Researcher: The target is a putative thymidylate synthase from an unclassified Synechococcus: MLQREITLHQRSEAETLLMDFTRAQMTRHYWGEFAGSLQDLGLSAGPQLVATVEGDAVRTRLWIQPHHGTEAYLAEVERWGGRLRMRHCRGERDGVGLVHEDSCPDGWQRIHLN

The starting design is a 92-residue minibinder: MRNDRPLTPAEAAPWTAFVESAGGNPKAIRQALRILREKLRKLRAELREVERAPDRGSANARLVAAYLRQLIRLAERLIRELERREREVARR

Modelled complex:
Amino acid sequence: MLQREITLHQRSEAETLLMDFTRAQMTRHYWGEFAGSLQDLGLSAGPQLVATVEGDAVRTRLWIQPHHGTEAYLAEVERWGGRLRMRHCRGERDGVGLVHEDSCPDGWQRIHLN
Amino acid sequence: MRNDRPLTPAEAAPWTAFVESAGGNPKAIRQALRILREKLRKLRAELREVERAPDRGSANARLVAAYLRQLIRLAERLIRELERREREVARR
Repeated sequence: MLQREITLHQRSEAETLLMDFTRAQMTRHYWGEFAGSLQDLGLSAGPQLVATVEGDAVRTRLWIQPHHGTEAYLAEVERWGGRLRMRHCRGERDGVGLVHEDSCPDGWQRIHLN
Repeated sequence: MRNDRPLTPAEAAPWTAFVESAGGNPKAIRQALRILREKLRKLRAELREVERAPDRGSANARLVAAYLRQLIRLAERLIRELERREREVARR
């Protein structure tokens, strides 16, 4: 299998999981509170992805790191100013710097999944 | 777009499980209706806030508004279901 095809497949799987996470967490938030795991959301990462959920009552994040390659992904859903904000980011997994309140980690780029 | 698709059963589960727990008990049905009606009022209020904000045209605002509309439709459907059960129980 060509390396480019593997990378595109992993990116597609990651982007799908980012969006599914965002939607599921919004439902959980409006019912009560963000869920603490993909399992609680009824979601799972495929075998190609390592996924970690973190957060608290006002902010939840999904970190995705494919087993192969250098890319990594982030989805964040946050209750801010009485409204939900969300963002999706892509970057290099070894270059994670400070996580800022309003932007992607340093060196990462915001992506648009819709 | 994936973000405007109907809610999946997994996404809707907290709401649908709550309605299922009320079963056919008239007191439980009335309590569930009170709870869902309050949540619906809050969803509608938040949608109005999103739609009147200066940033209402942003990608983030459009995503949130679209999802709030889906949750509002879900809440309305569940309320109608409970109202139907309430009428059915009252006829026994």

How does it sit?

Modeller: All structures and outcomes here are computed, and none has been measured. The binder's three helices gather around target Tyr30 and Trp31, while its N-terminal loop runs past target Asp20 and Arg23. Helix 3 also meets the target strand spanning Arg83 to Met86.

Researcher: Does glutamate in place of Val64 strengthen the binder's hold?

Modeller: No, predicted binding stays roughly level, so the start remains the incumbent, our best so far. This helix 3 glutamate adds a salt bridge to target Arg83 and a hydrogen bond to target Leu84's backbone. Binder Glu46 loses its polar contacts, perhaps cancelling the gain.

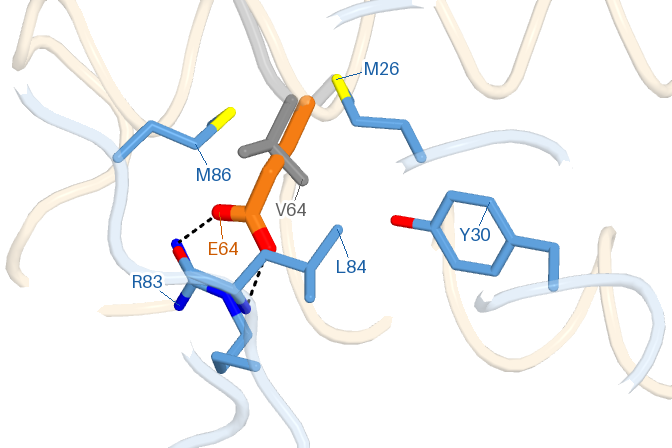
Glutamate (orange) in place of Val64 (gray), with target Arg83, Leu84 and Met86 in blue. Each close-up shows one of several predicted models, with close polar atoms joined by dashes; the text goes by what most predictions agree on, which may be fewer bonds.

Researcher: Is leucine in place of Pro14 favourable or unfavourable?

Modeller: Unfavourable, in the prediction. Either residue rests against target Arg28 and Trp31 from helix 1, so the contacts don't explain the loss.

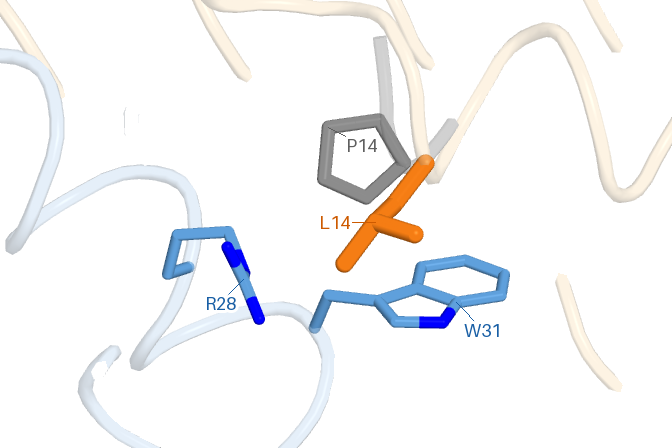
Leucine in place of Pro14, beside target Arg28 and Trp31.

Researcher: What does glutamine in place of Glu11 do to the interaction?

Modeller: It loosens the modelled interaction greatly. This helix 1 residue trades a salt bridge with target Arg23 for contact with target Ala24, and the N-terminal loop loses some hold on that arginine. The charge may help organise this region.

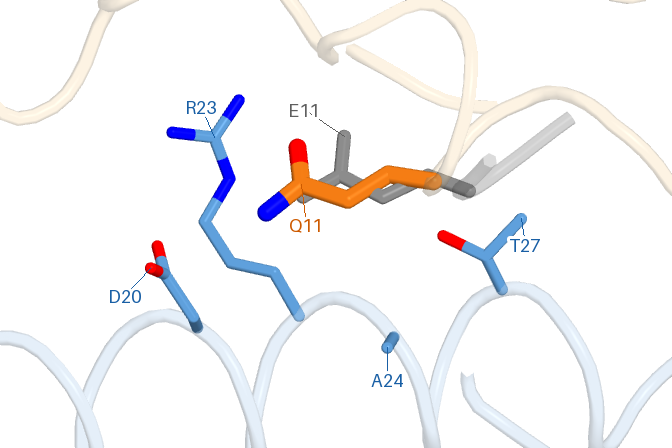
Glutamine in place of Glu11, with target Asp20, Arg23 and Ala24.

Researcher: Is leucine in place of Glu46, with glutamate in place of Val64, deleterious?

Modeller: No, the pair is predicted to be advantageous, and this design becomes the incumbent. Leu46, in helix 2, still lies against target Tyr30, giving up a hydrogen bond there and a salt bridge to target Arg79. Glu64 again engages target Arg83 and Leu84. Since Glu64 alone is neutral, the gain presumably comes from leucine suiting the aromatic ring, or from the combination.

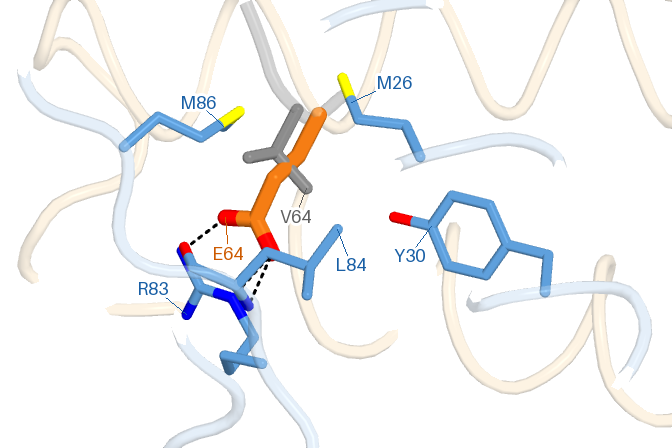
Glutamate in place of Val64, with target Tyr30, Arg83 and Leu84.

Researcher: Does tyrosine in place of Asp55 strengthen binding?

Modeller: No, predicted binding gets much weaker. The loop aspartate pairs with target Arg83, whereas tyrosine finds no lasting partner, suggesting that the negative charge matters.

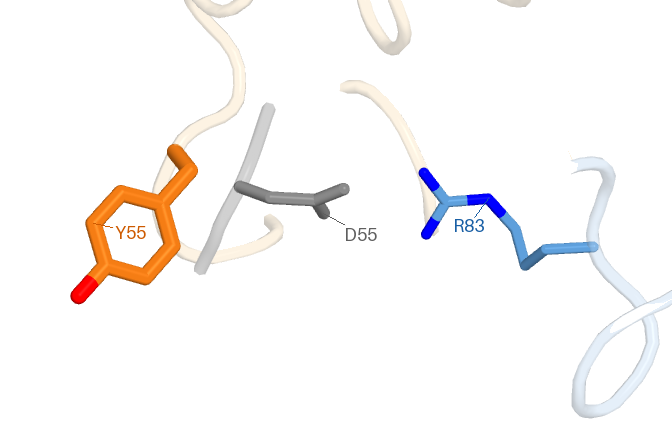
Tyrosine in place of Asp55, with target Arg83.

Researcher: Is lysine in place of Arg2 favourable or unfavourable?

Modeller: Neither; it looks neutral in the model, and the incumbent stays. Arginine leans on target Asn114, while lysine only grazes target Arg23 and Leu113, so this loop contact seems dispensable.

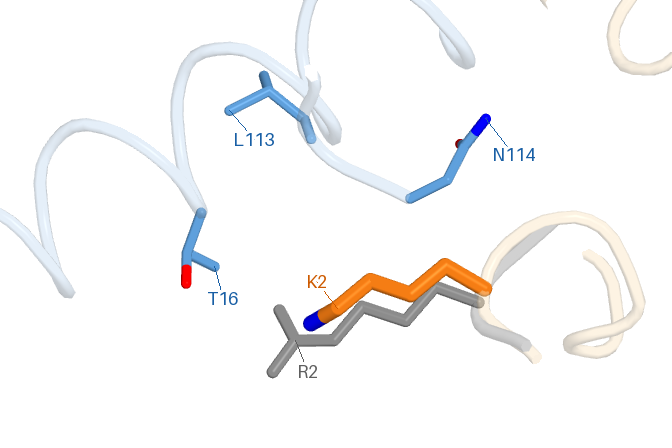
Lysine in place of Arg2, near target Leu113 and Asn114.

Researcher: What do alanine in place of Arg5 and asparagine in place of Leu63 do?

Modeller: They loosen the predicted interaction sharply. In the loop, Ala5 keeps a backbone hydrogen bond to target Arg23 but loses the salt bridge to target Asp20. In helix 3, polar Asn63 leaves target Met26 and Met86. Either loss could be responsible.

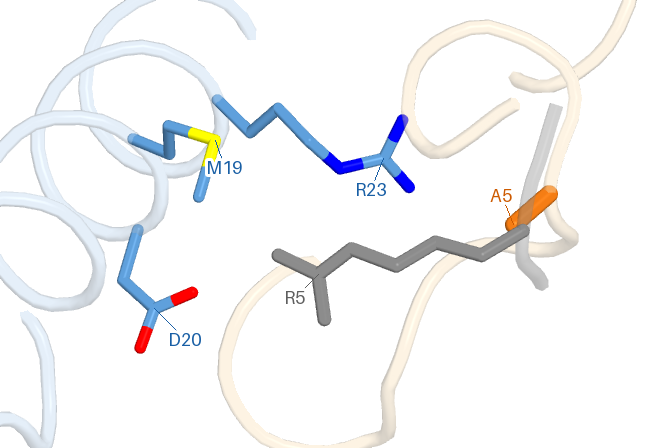
Alanine in place of Arg5, with target Met19, Asp20 and Arg23.

Researcher: Is threonine in place of Asn3 deleterious?

Modeller: No, it is computed to be neutral and is not kept. Both loop residues only brush the target near its Asn114, so there is probably little to lose.

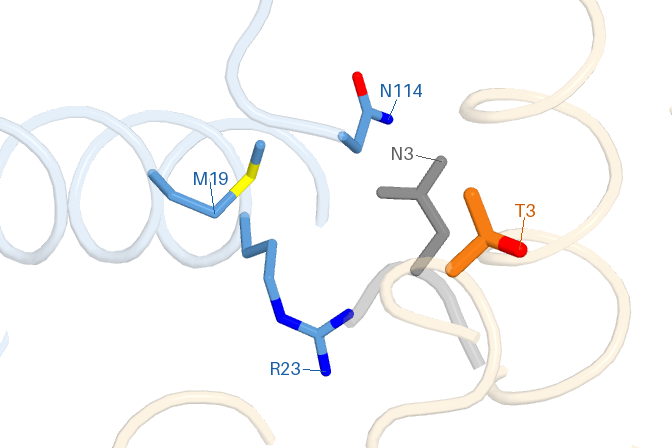
Threonine in place of Asn3, near target Arg23 and Asn114.

Researcher: Does isoleucine in place of Leu46 strengthen the hold?

Modeller: No, predicted binding hardly moves, and leucine stays. Both sit against target Tyr30, which apparently accepts either hydrophobic shape.

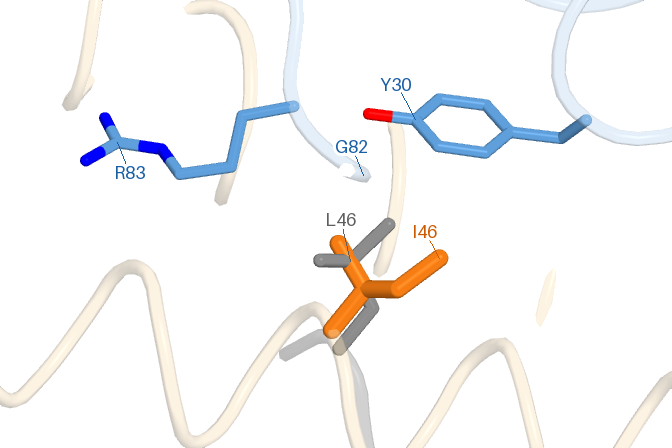
Isoleucine in place of Leu46, with target Tyr30 and Arg83.

Researcher: Are arginine in place of Lys39 and methionine in place of Asn60 favourable or unfavourable together?

Modeller: Strongly unfavourable, by prediction. Arg39 preserves lysine's contacts from helix 2 to target Trp31. Met60, in helix 3, touches target Met86 but forfeits asparagine's hydrogen bonds to the backbone of target Leu84 and Met86, and binder Glu64 loses its bond to that backbone too. This points to methionine, though neither substitution is tested alone.

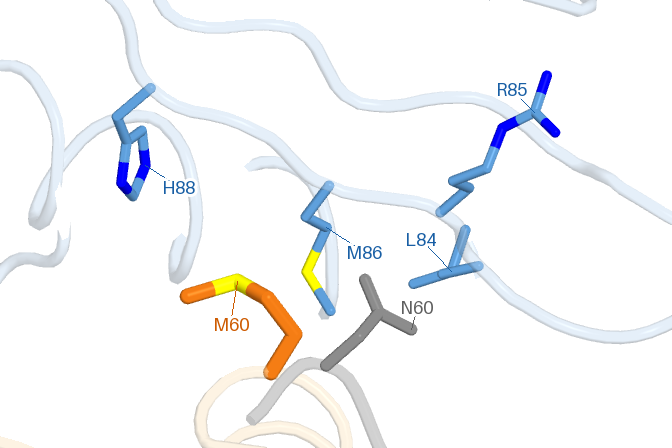
Methionine in place of Asn60, with target Leu84, Arg85 and Met86.

Researcher: What do histidine in place of Asn3 and isoleucine in place of Leu63 do?

Modeller: Nothing notable; the modelled interaction holds, and neither is kept. His3 gains a backbone hydrogen bond to target Arg23, while Ile63 covers target Met26 and Met86 as leucine does.

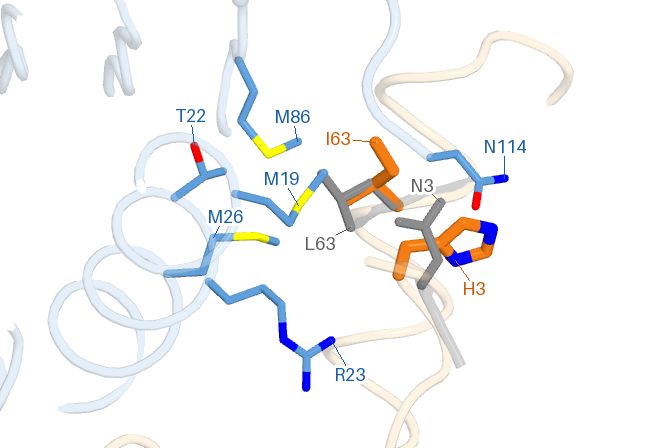
Isoleucine in place of Leu63 and histidine in place of Asn3, with target Arg23, Met26 and Met86.

Researcher: Is phenylalanine in place of Leu63 deleterious?

Modeller: No, it is predicted to be neutral, so leucine remains. The ring keeps both methionine contacts and also reaches target Met19, Thr22, Arg23 and Asn114. Touching more of the target need not improve a design.

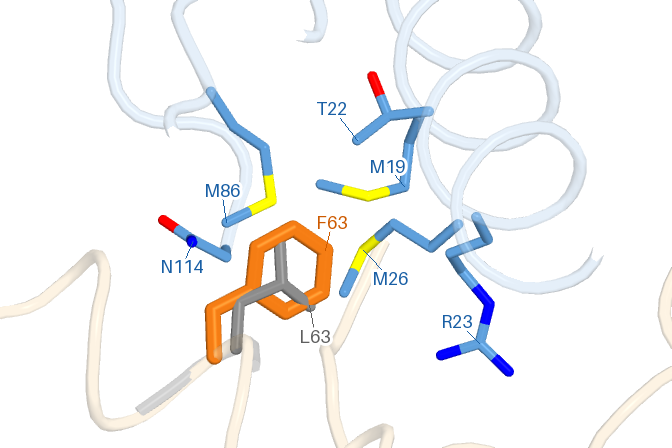
Phenylalanine in place of Leu63, among target Met19, Met26 and Met86.

Researcher: Do glutamate in place of Arg2 and tyrosine in place of Leu43 strengthen binding?

Modeller: No, computed binding gets weaker. Glu2 loses touch with target Asn114. Tyr43, in helix 2, stays against target Tyr30 and adds a hydrogen bond to its backbone, but binder Leu36 and Leu71 part from target Trp31 and Thr27, respectively. The larger ring may disturb the fit, although the two effects cannot be separated.

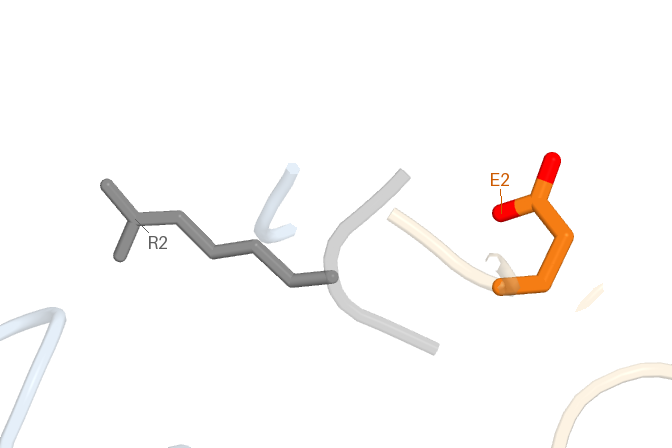
Glutamate in place of Arg2, with the old binder overlaid on the new pose and no target residue near enough to draw.

Researcher: Is isoleucine in place of Arg5 favourable or unfavourable?

Modeller: Unfavourable, in the model. Isoleucine only skims target Arg23, losing the backbone hydrogen bond there and the salt bridge to target Asp20. This charged patch seems to suit a long polar side chain better.

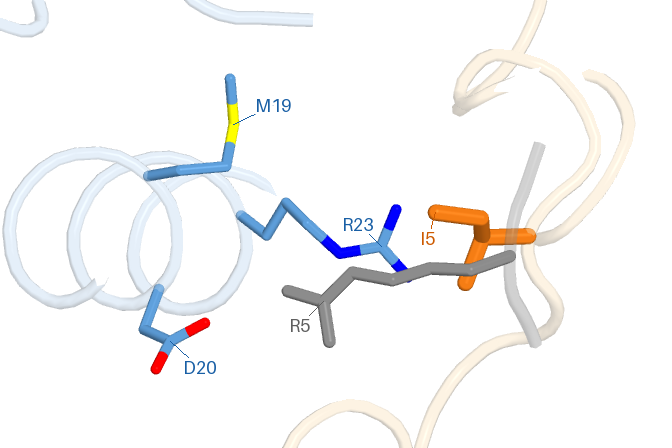
Isoleucine in place of Arg5, with target Asp20 and Arg23.

Researcher: What does isoleucine in place of Tyr67 do to the interaction?

Modeller: It tightens the predicted interaction, giving a new incumbent. This helix 3 position sheds hydrogen bonds to target Thr27 and the backbone of target Arg23, yet still nestles against both and target Met26, and now reaches target Tyr30. A compact hydrophobic fit may be worth more here than those bonds.

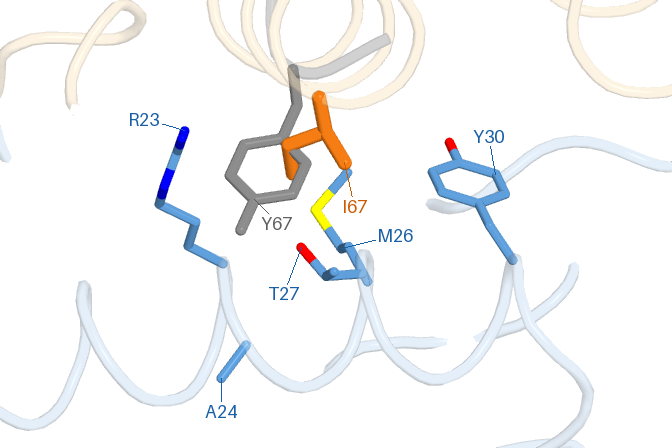
Isoleucine in place of Tyr67, with target Arg23, Met26, Thr27 and Tyr30.

Researcher: Is lysine in place of Arg5, with glutamine in place of Glu64, deleterious?

Modeller: Yes, it is predicted to be. Lys5 keeps arginine's contacts and makes a salt bridge to target Asp20 that the incumbent now lacks. Gln64 still bonds to target Leu84's backbone but loses the salt bridge to target Arg83, and binder Asn60 loses its hydrogen bond to target Met86. The missing charge is a plausible cause, though not an isolated one.

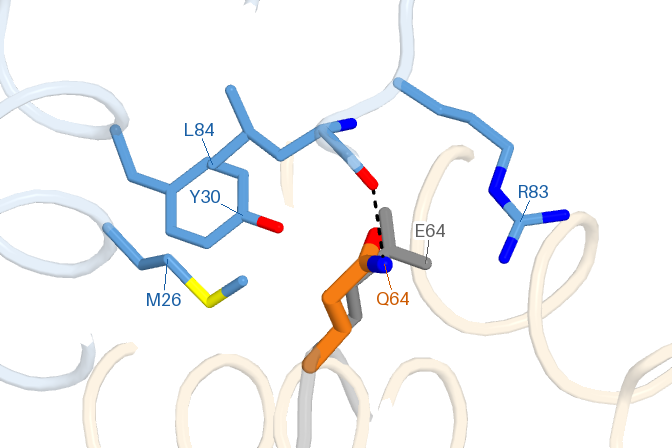
Glutamine in place of Glu64, with target Met26, Arg83 and Leu84.

Researcher: Which design is best overall?

Modeller: The one carrying Leu46, Glu64 and Ile67, predicted to bind far better than the start, with a confidently modelled interface: MRNDRPLTPAEAAPWTAFVESAGGNPKAIRQALRILREKLRKLRALLREVERAPDRGSANARLEAAILRQLIRLAERLIRELERREREVARR

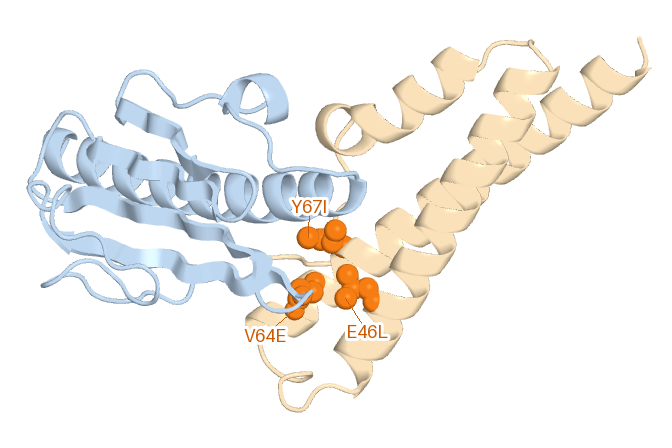
The whole final complex, target pale blue and binder pale orange, with the substituted Leu46, Glu64 and Ile67 as orange spheres.

Researcher: What does this target want from a binder?

Modeller: The predictions favour hydrophobic side chains around target Met26, Thr27 and Tyr30: leucine or isoleucine at binder position 46, isoleucine at 67, and leucine, isoleucine or phenylalanine at 63. Binder Pro14, Trp15, Phe18 and Lys39 surround target Trp31. Along the target strand, they favour binder Asn60 for backbone hydrogen bonds, with binder Asp55 and, alongside Leu46, Glu64 facing target Arg83.

They also favour keeping binder Arg5 and Glu11, although neither retains its salt bridge in the best design. Binder position 3 looks tolerant. Avoid removing the acids near target Arg83 or putting leucine at binder position 14. On the weaker evidence of paired substitutions, be wary of methionine at 60, asparagine at 63 and tyrosine at 43.